# Mutations in a minibinder against malonate decarboxylase acyl carrier protein

The target was the acyl carrier protein of malonate decarboxylase from Pseudomonas fluorescens. Its site was a mostly helical surface, with charged side chains surrounding a small nonpolar patch.

Target sequence: METLSFEFPAGQPGRGRALVGCVGSGDLEVLLEPGQPGKLSIQVQTSVNGSASRWQHLFERLFDGQTPPALLIDIHDFGATPGVVRLRLEQGFEEIGHD

Starting minibinder, 94 residues: LNRKQRRKRLLRAVLKVFRSLYRNIAKIGGGSKSIENLADEVENVINDKGSSMRLEVRYIRRLRRALKKHARKAGDQISVDLLDEVFQAMLAQL

Backbone model:
């Protein structure tokens, strides 16, 4: 397992916590929690070595032109494709965005 | 959440991913009013309490197809691949 860290500009802290996804081959688990104002922090534990640039590009495309809520995001990846990652992240955002 | 509520939440997440990919594609190759209108139609179908899963998936598939065509025209192969991967991930969770 490799541990990667990423940071992005953000707005006000998000509300609530969410845990989405599952432990399994080709999937990932995502935990989202409120973060420090102005910062979105992502920690990735991945079974795929040498993938840092792929994660960076995925997040850059995701947040391009956006100001996300300030969150702490913990990802535990078991070889998910970029599409699975994108969907699980959005499922997490959906969960914390509902009242 | 009951099964129907979980489905609707999943499909709304999928639609949001597709809208996000549309923004990326449109930045490269310009916007498409017909795709924007189709995305709105998909949203209405998902939010309609009477819609069957079959109808919802059919509309999401139509949007995926239109987005892929637009992405290919823009030369955005990353979005083409993501659209298919997201759709397959959606099916796996249904």
């Amino acid at each position: 397992m490799e541990t990667l860290s990423f940071e992005f500009p953000a707005g006000q802290p998000g509300r609530g916590r969410a845990l989405v996804g599952c432990v399994g081959s080709g999937d990932l688990e995502v935990l989202l929690e409120p973060g420090q104002p102005g910062k979105l922090s992502i920690q990735v534990q991945t079974s795929v070595n040498g993938s840092a640039s792929r994660w960076q590009h995925l997040f850059e495309r995701l947040f391009d032109g956006q100001t996300p809520p300030a969150l702490l995001i913990d990802i535990h990846d078991f070889g998910a494709t970029p599409g699975v990652v994108r969907l699980r992240l959005e499922q997490g955002f959906e969960e914390i965005g509902h009242d | 959440l009951n099964r129907k509520q979980r489905r609707k939440r999943l499909l709304r997440a999928v639609l949001k991913v597709f809208r996000s990919l549309y923004r990326n594609i449109a930045k490269i190759g310009g916007g498409s009013k017909s795709i924007e209108n189709l995305a709105d139609e998909v949203e209405n179908v998902i939010n309609d309490k009477g819609s069957s899963m079959r109808l919802e998936v059919r509309y999401i598939r139509r949007l995926r197809r239109a987005l892929k065509k637009h992405a290919r025209k823009a030369g955005d192969q990353i979005s083409v691949d993501l659209l298919d991967e997201v759709f397959q991930a959606m099916l796996a969770q249904l």

Binder helix 1 lay along target Arg86, Leu87, Glu90, Gln91 and Glu94, while helix 4 ran from target Arg61 past Pro82 and Gly83 to Arg88. All structures and binding effects here were computed from modeled interfaces, and none was measured.

## S79T/L82E/Q93R

In binder helix 4, Ser79 hydrogen-bonded to target Arg61, Leu82 rested on target Pro82, and Gln93 hydrogen-bonded to target Arg88 and Gln91. The modeled complex suggested that S79T/L82E/Q93R tightened binding, and this mutant became the working design.

Thr79 kept its hydrogen bond. Glu82 stayed against Pro82 and added salt bridges to target Arg61 and Arg86, while Arg93 paired with target Asp27 despite the nearby positive charge of Arg88. Better charge matching probably helped, although no mutation was tested alone.

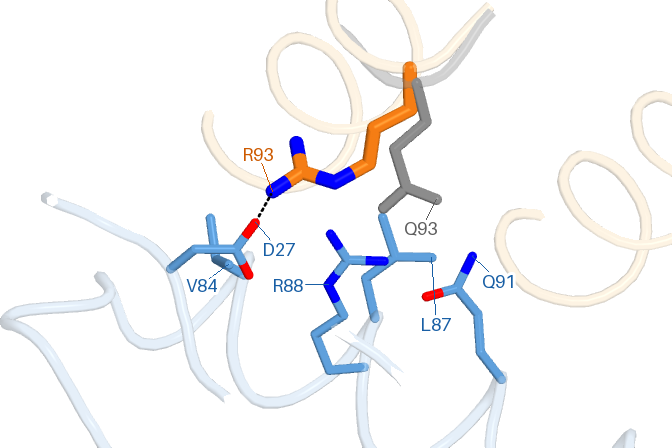
Q93R, with the old side chain in gray, the new one in orange, and target Asp27, Arg88 and Gln91 in blue. Here and below, any dashes link polar atoms that lie close in one sampled model; the description keeps to bonds found in a majority of the models.

## K4E/R72K/I78E

Binder Lys4 (helix 1) and Arg72 (helix 3) had no lasting target contact, while Ile78 (helix 4) leaned on target Arg61. The K4E/R72K/I78E mutant showed essentially unchanged predicted binding and was set aside.

Glu78 formed a salt bridge with Arg61 and a hydrogen bond with target His57, and the other new residues stayed out of contact. Binder Glu85 lost its packing against target Gly83, which may have offset any gain.

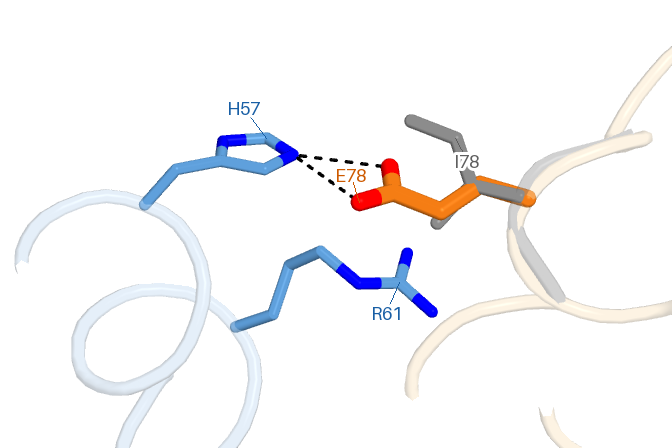
I78E beside target His57 and Arg61.

## A13T/S20N

In binder helix 1, Ala13 sat against target Glu90 and Gln91, and Ser20 hydrogen-bonded to target Arg86. Per the model, A13T/S20N probably left recognition intact, and the working design stayed as it was.

Both positions kept their partners. Thr13 added a hydrogen bond to target Glu94, and Asn20 added one to the backbone of target Leu62. Such bonds may have done little more than replace bonds to water.

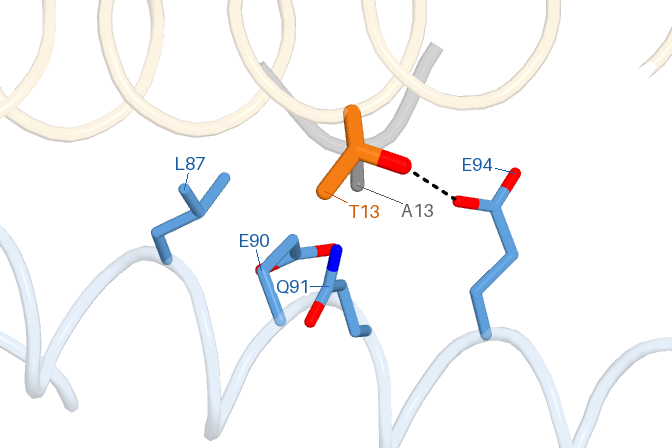
A13T near target Glu90, Gln91 and Glu94.

## S20N/I78E

This mutant replaced binder Ser20, bonded to target Arg86, and binder Ile78, which lay against target Arg61. No real effect on affinity was predicted, and it was not kept.

Asn20 again reached target Leu62, and Glu78 engaged target His57 and Arg61. Binder Asn24, Lys27 and Glu85 each lost some packing, so the interface seemed to have traded old contacts for new.

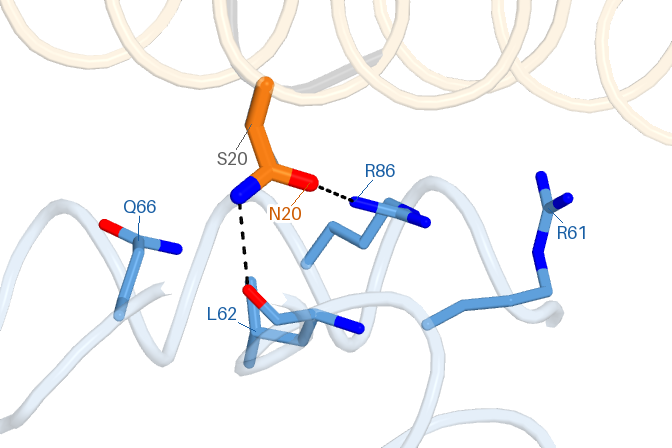
S20N among target Arg61, Leu62, Gln66 and Arg86.

## L10N/N24W

In binder helix 1, Leu10 touched target Leu87, while Asn24 hydrogen-bonded to target Arg86 and the backbone of target Arg61. The modeled complex suggested that L10N/N24W loosened binding greatly, and it was dropped.

Asn10 only grazed target Gln91. Trp24 lay against target Arg61 and Asp64 without the former hydrogen bonds. The lost nonpolar contact, the lost polar links or both could have been responsible.

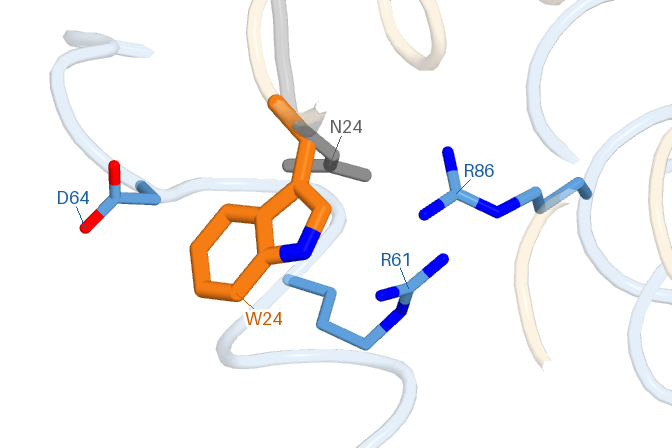
N24W beside target Arg61, Asp64 and Arg86.

## E82Y/A89V

In binder helix 4, Glu82 bridged target Arg61 and Arg86, and Ala89 lightly brushed target Val84 and Leu87. The E82Y/A89V mutant showed sharply reduced predicted binding and was discarded.

The binder could not be placed reliably, so its new contacts were unknown. Tyrosine lacks the charge for those salt bridges, a plausible cause, but the branched valine may also have contributed.

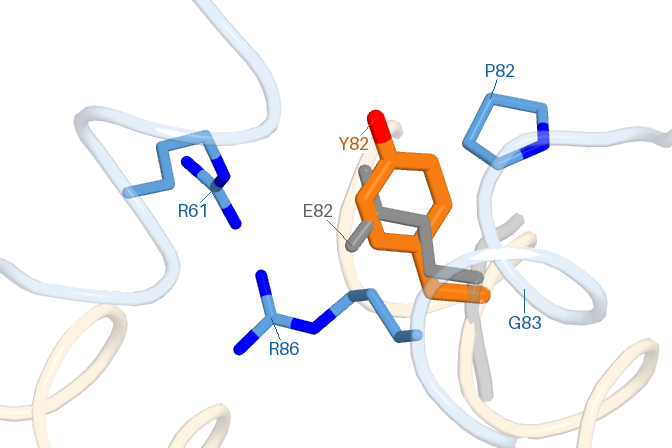
E82Y with target Arg61, Pro82, Gly83 and Arg86.

## I78E/V86T

Binder Ile78 rested on target Arg61, and binder Val86, further along helix 4, covered target Gly83. Per the model, I78E/V86T probably enhanced recognition slightly, and it became the working design.

Glu78 again engaged target His57 and Arg61. Thr86, similar in shape to valine but bearing a hydroxyl, hydrogen-bonded to the backbone of Gly83. Earlier mutants carrying I78E had been neutral, which hinted that the threonine or the pairing mattered.

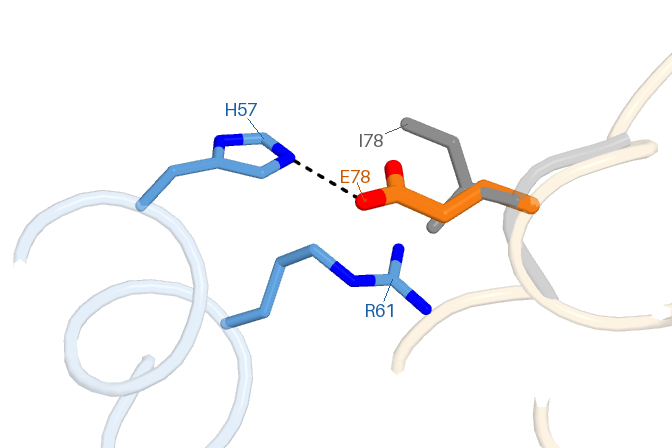
I78E with target His57 and Arg61.

## S20N/R93Q

Binder Ser20 bonded to target Arg86, and binder Arg93 paired with target Asp27 while lying against target Arg88. The expected effect of S20N/R93Q on affinity was negligible, and the working design was retained.

Asn20 reached the backbone of target Leu62, and Gln93 recovered its hydrogen bonds to target Arg88 and Gln91. Those bonds, with relief from charge repulsion, may have compensated for the lost salt bridge.

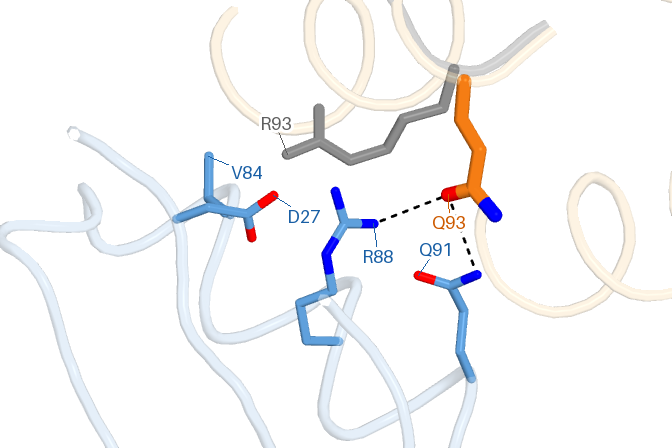
R93Q near target Asp27, Arg88 and Gln91.

## A13T/S20N on the I78E/V86T background

Binder Ala13 still touched target Glu90 and Gln91, and Ser20 still bonded to target Arg86. The modeled complex suggested that A13T/S20N loosened binding on this background, so it was not adopted.

Thr13 and Asn20 added the same hydrogen bonds as before. However, binder Arg12 lost its salt bridge to target Glu94, and binder Asn24 lost its bond to Arg86 and its packing against target Arg61. Disturbed neighbors may explain why a previously neutral pair now carried a cost.

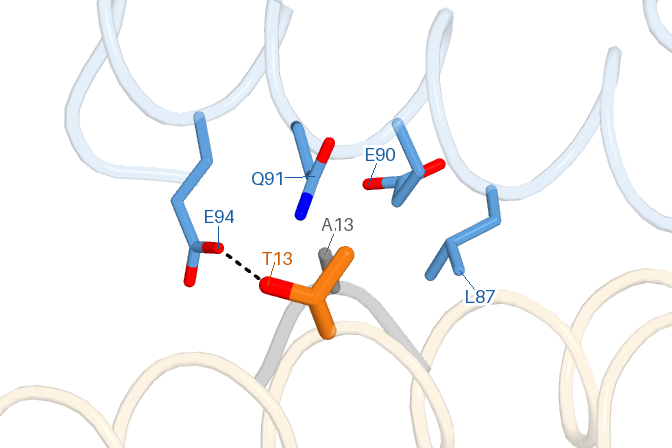
A13T among target Leu87, Glu90, Gln91 and Glu94.

## L11F/S20N

In binder helix 1, Leu11 made no persistent target contact, and Ser20 bonded to target Arg86. The L11F/S20N mutant showed reduced predicted binding and was dropped.

Phe11 stayed off the target and Asn20 again reached target Leu62, but binder Asn24 lost its hold on target Arg61 and Arg86. Among mutants carrying S20N, that bond to Arg86 was lost only in those that fared worse, suggesting that it mattered. An effect of Phe11 on the binder's fold could not be excluded.

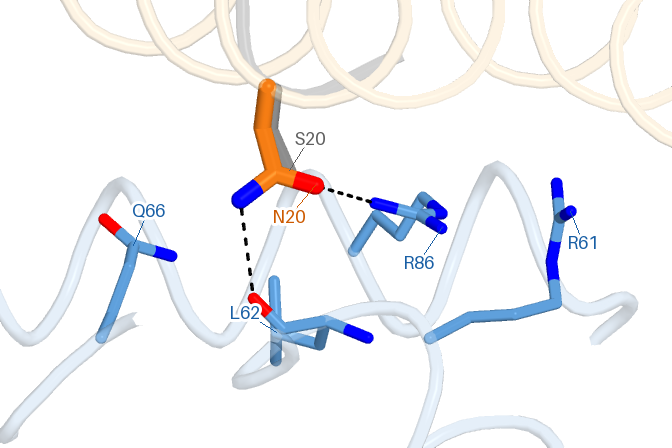
S20N beside target Arg61, Leu62 and Arg86.

## N2S/Y59W

Neither binder Asn2, in a loop, nor binder Tyr59, in helix 3, touched the target consistently. Per the model, N2S/Y59W probably left recognition intact, and it was not carried forward.

Ser2 and Trp59 also stayed out of contact, which fitted the neutral result despite some shifts elsewhere in the interface.

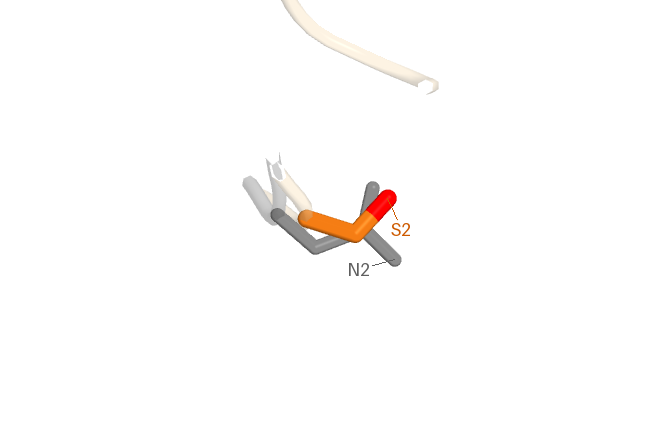
N2S, with no target residue close enough to be drawn.

## K16R/T79S

Binder Lys16, in helix 1, lay against target Glu90 and paired with target Glu94, while binder Thr79 bonded to target Arg61. The predicted effect of K16R/T79S on affinity was slightly beneficial, and it became the working design.

Arg16 formed salt bridges with target Glu90, Glu94 and Asp99 and hydrogen-bonded to the backbone of target His98. Ser79 simply kept the bond to Arg61. Arginine's broad charged group, well suited to an acidic cluster, was the likelier contributor, though it was not tested alone.

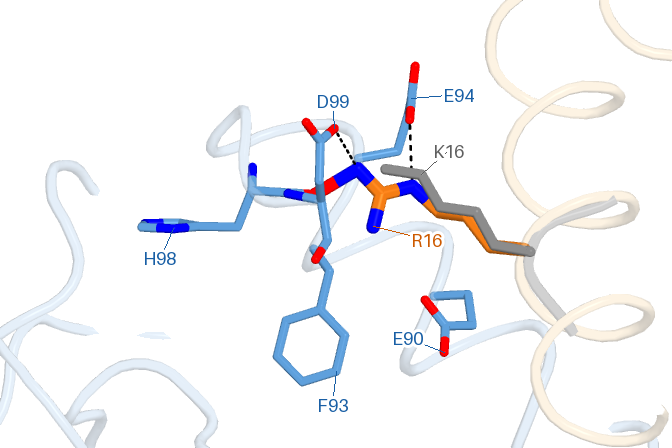
K16R near target Glu90, Glu94, His98 and Asp99.

## R23E/E85S

Binder Arg23 (helix 1) touched target Gln66. Binder Glu85 (helix 4) fitted against target Thr81 and Gly83 and hydrogen-bonded to both. The modeled complex suggested that R23E/E85S loosened binding greatly, and it was discarded.

Glu23 found no stable partner, and the shorter Ser85 kept only the bond to the Gly83 backbone. The loss of reach probably hurt, and a negative charge at position 23 may also have been unwelcome near target Asp64.

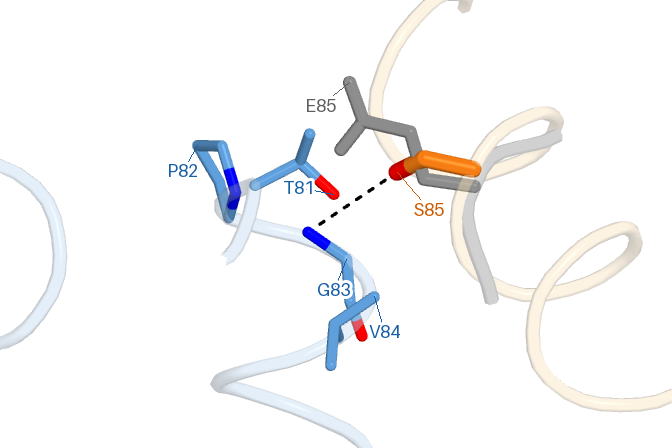
E85S beside target Thr81, Pro82, Gly83 and Val84.

## R16K/R72K/T86V

Binder Arg16 engaged the target's acidic cluster, binder Arg72 had no regular target partner, and binder Thr86 touched target Leu87 and bonded to target Gly83. The R16K/R72K/T86V mutant showed slightly reduced predicted binding and was not kept.

Lys16 retained a salt bridge only to target Glu94, Val86 met Gly83 without a hydrogen bond, and Lys72 remained out of contact. The small loss was consistent with modest contributions from Arg16, Thr86 or both.

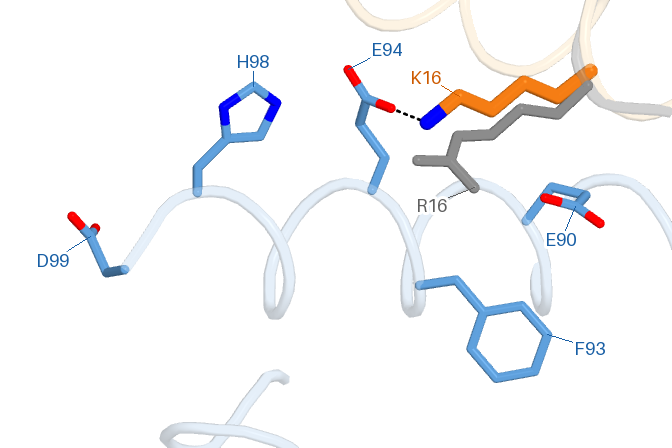
R16K with target Glu90, Glu94, His98 and Asp99.

## R16L/V17I

Binder Arg16 paired with target Glu90, Glu94 and Asp99, and its neighbor Val17 nestled among target Arg86, Leu87 and Glu90. Per the model, R16L/V17I probably impaired recognition severely, and the working design was retained.

Leu16 touched only Glu90, while Ile17 kept valine's partners. Removing the positive charge from the acidic cluster was the likelier cause, although extra bulk at position 17 could have added strain.

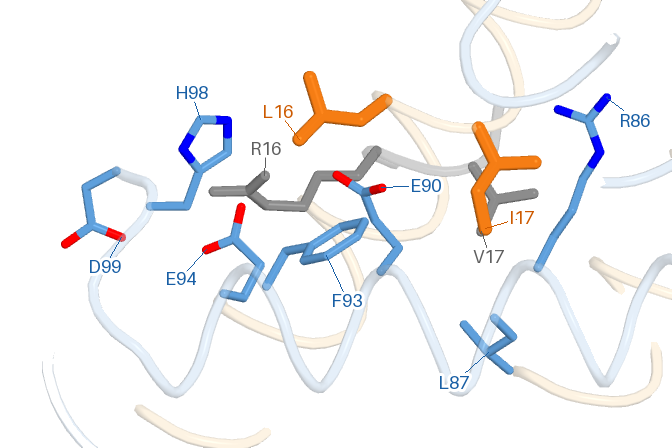
R16L/V17I among target Arg86, Leu87, Glu90, Glu94 and Asp99.

## A13V/M90L

Binder Ala13 sat against target Glu90 and Gln91, and binder Met90, in helix 4, just skimmed target Leu87. The predicted effect of A13V/M90L on affinity was detrimental, and it was dropped.

Val13 added contact with target Glu94, and Leu90 had no lasting partner. Binder Arg12 lost Glu94, and binder Leu10 lost Leu87. As with threonine, a branched side chain at position 13 may have displaced its neighbors on this background, but M90L could have shared the blame.

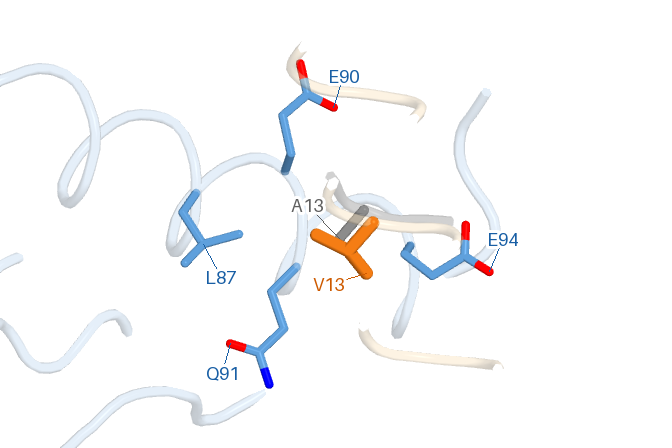
A13V near target Leu87, Glu90, Gln91 and Glu94.

## The final design: K16R/I78E/L82E/V86T/Q93R

The best design came from S79T/L82E/Q93R, I78E/V86T and K16R/T79S, which returned position 79 to serine. Its modeled interface was confident, and its predicted binding was far better than that of the starting design.

Final sequence: LNRKQRRKRLLRAVLRVFRSLYRNIAKIGGGSKSIENLADEVENVINDKGSSMRLEVRYIRRLRRALKKHARKAGDQESVDELDETFQAMLARL

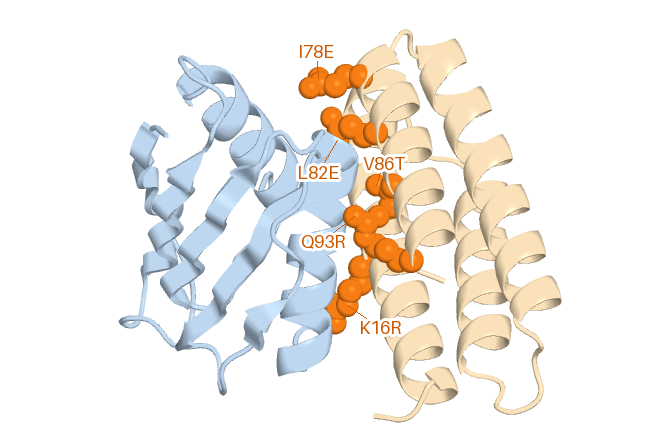
The final complex, with the target in pale blue, the binder in pale orange and side chains that differ from the start as orange spheres.

## What this target wants from a binder

The predictions favored matched charges around a small nonpolar center, though all the evidence came from combined mutations. Target Arg61 and Arg86 were best served by an acidic side chain at binder position 82, supported by binder Ser20, Asn24, Glu78 and a hydroxyl at position 79. The target cluster of Glu90, Glu94 and Asp99 favored arginine at binder position 16, with Arg12 alongside.

Between those regions, the favored designs kept nonpolar binder Leu10 and Val17 on target Leu87, with a small alanine at position 13. Binder Glu85 and Thr86 supplied hydrogen bonds to the backbone of target Gly83, and binder Arg23 reached target Gln66. Binder position 93 appeared to accept arginine or glutamine.

The largest predicted losses came with mutants that removed the charge at binder position 16 or 82, shortened Glu85 while reversing the charge at 23, or made position 10 polar while enlarging Asn24. The predictions argued for avoiding those changes, and for caution with additions such as Asn20, whose extra hydrogen bond never came with a gain.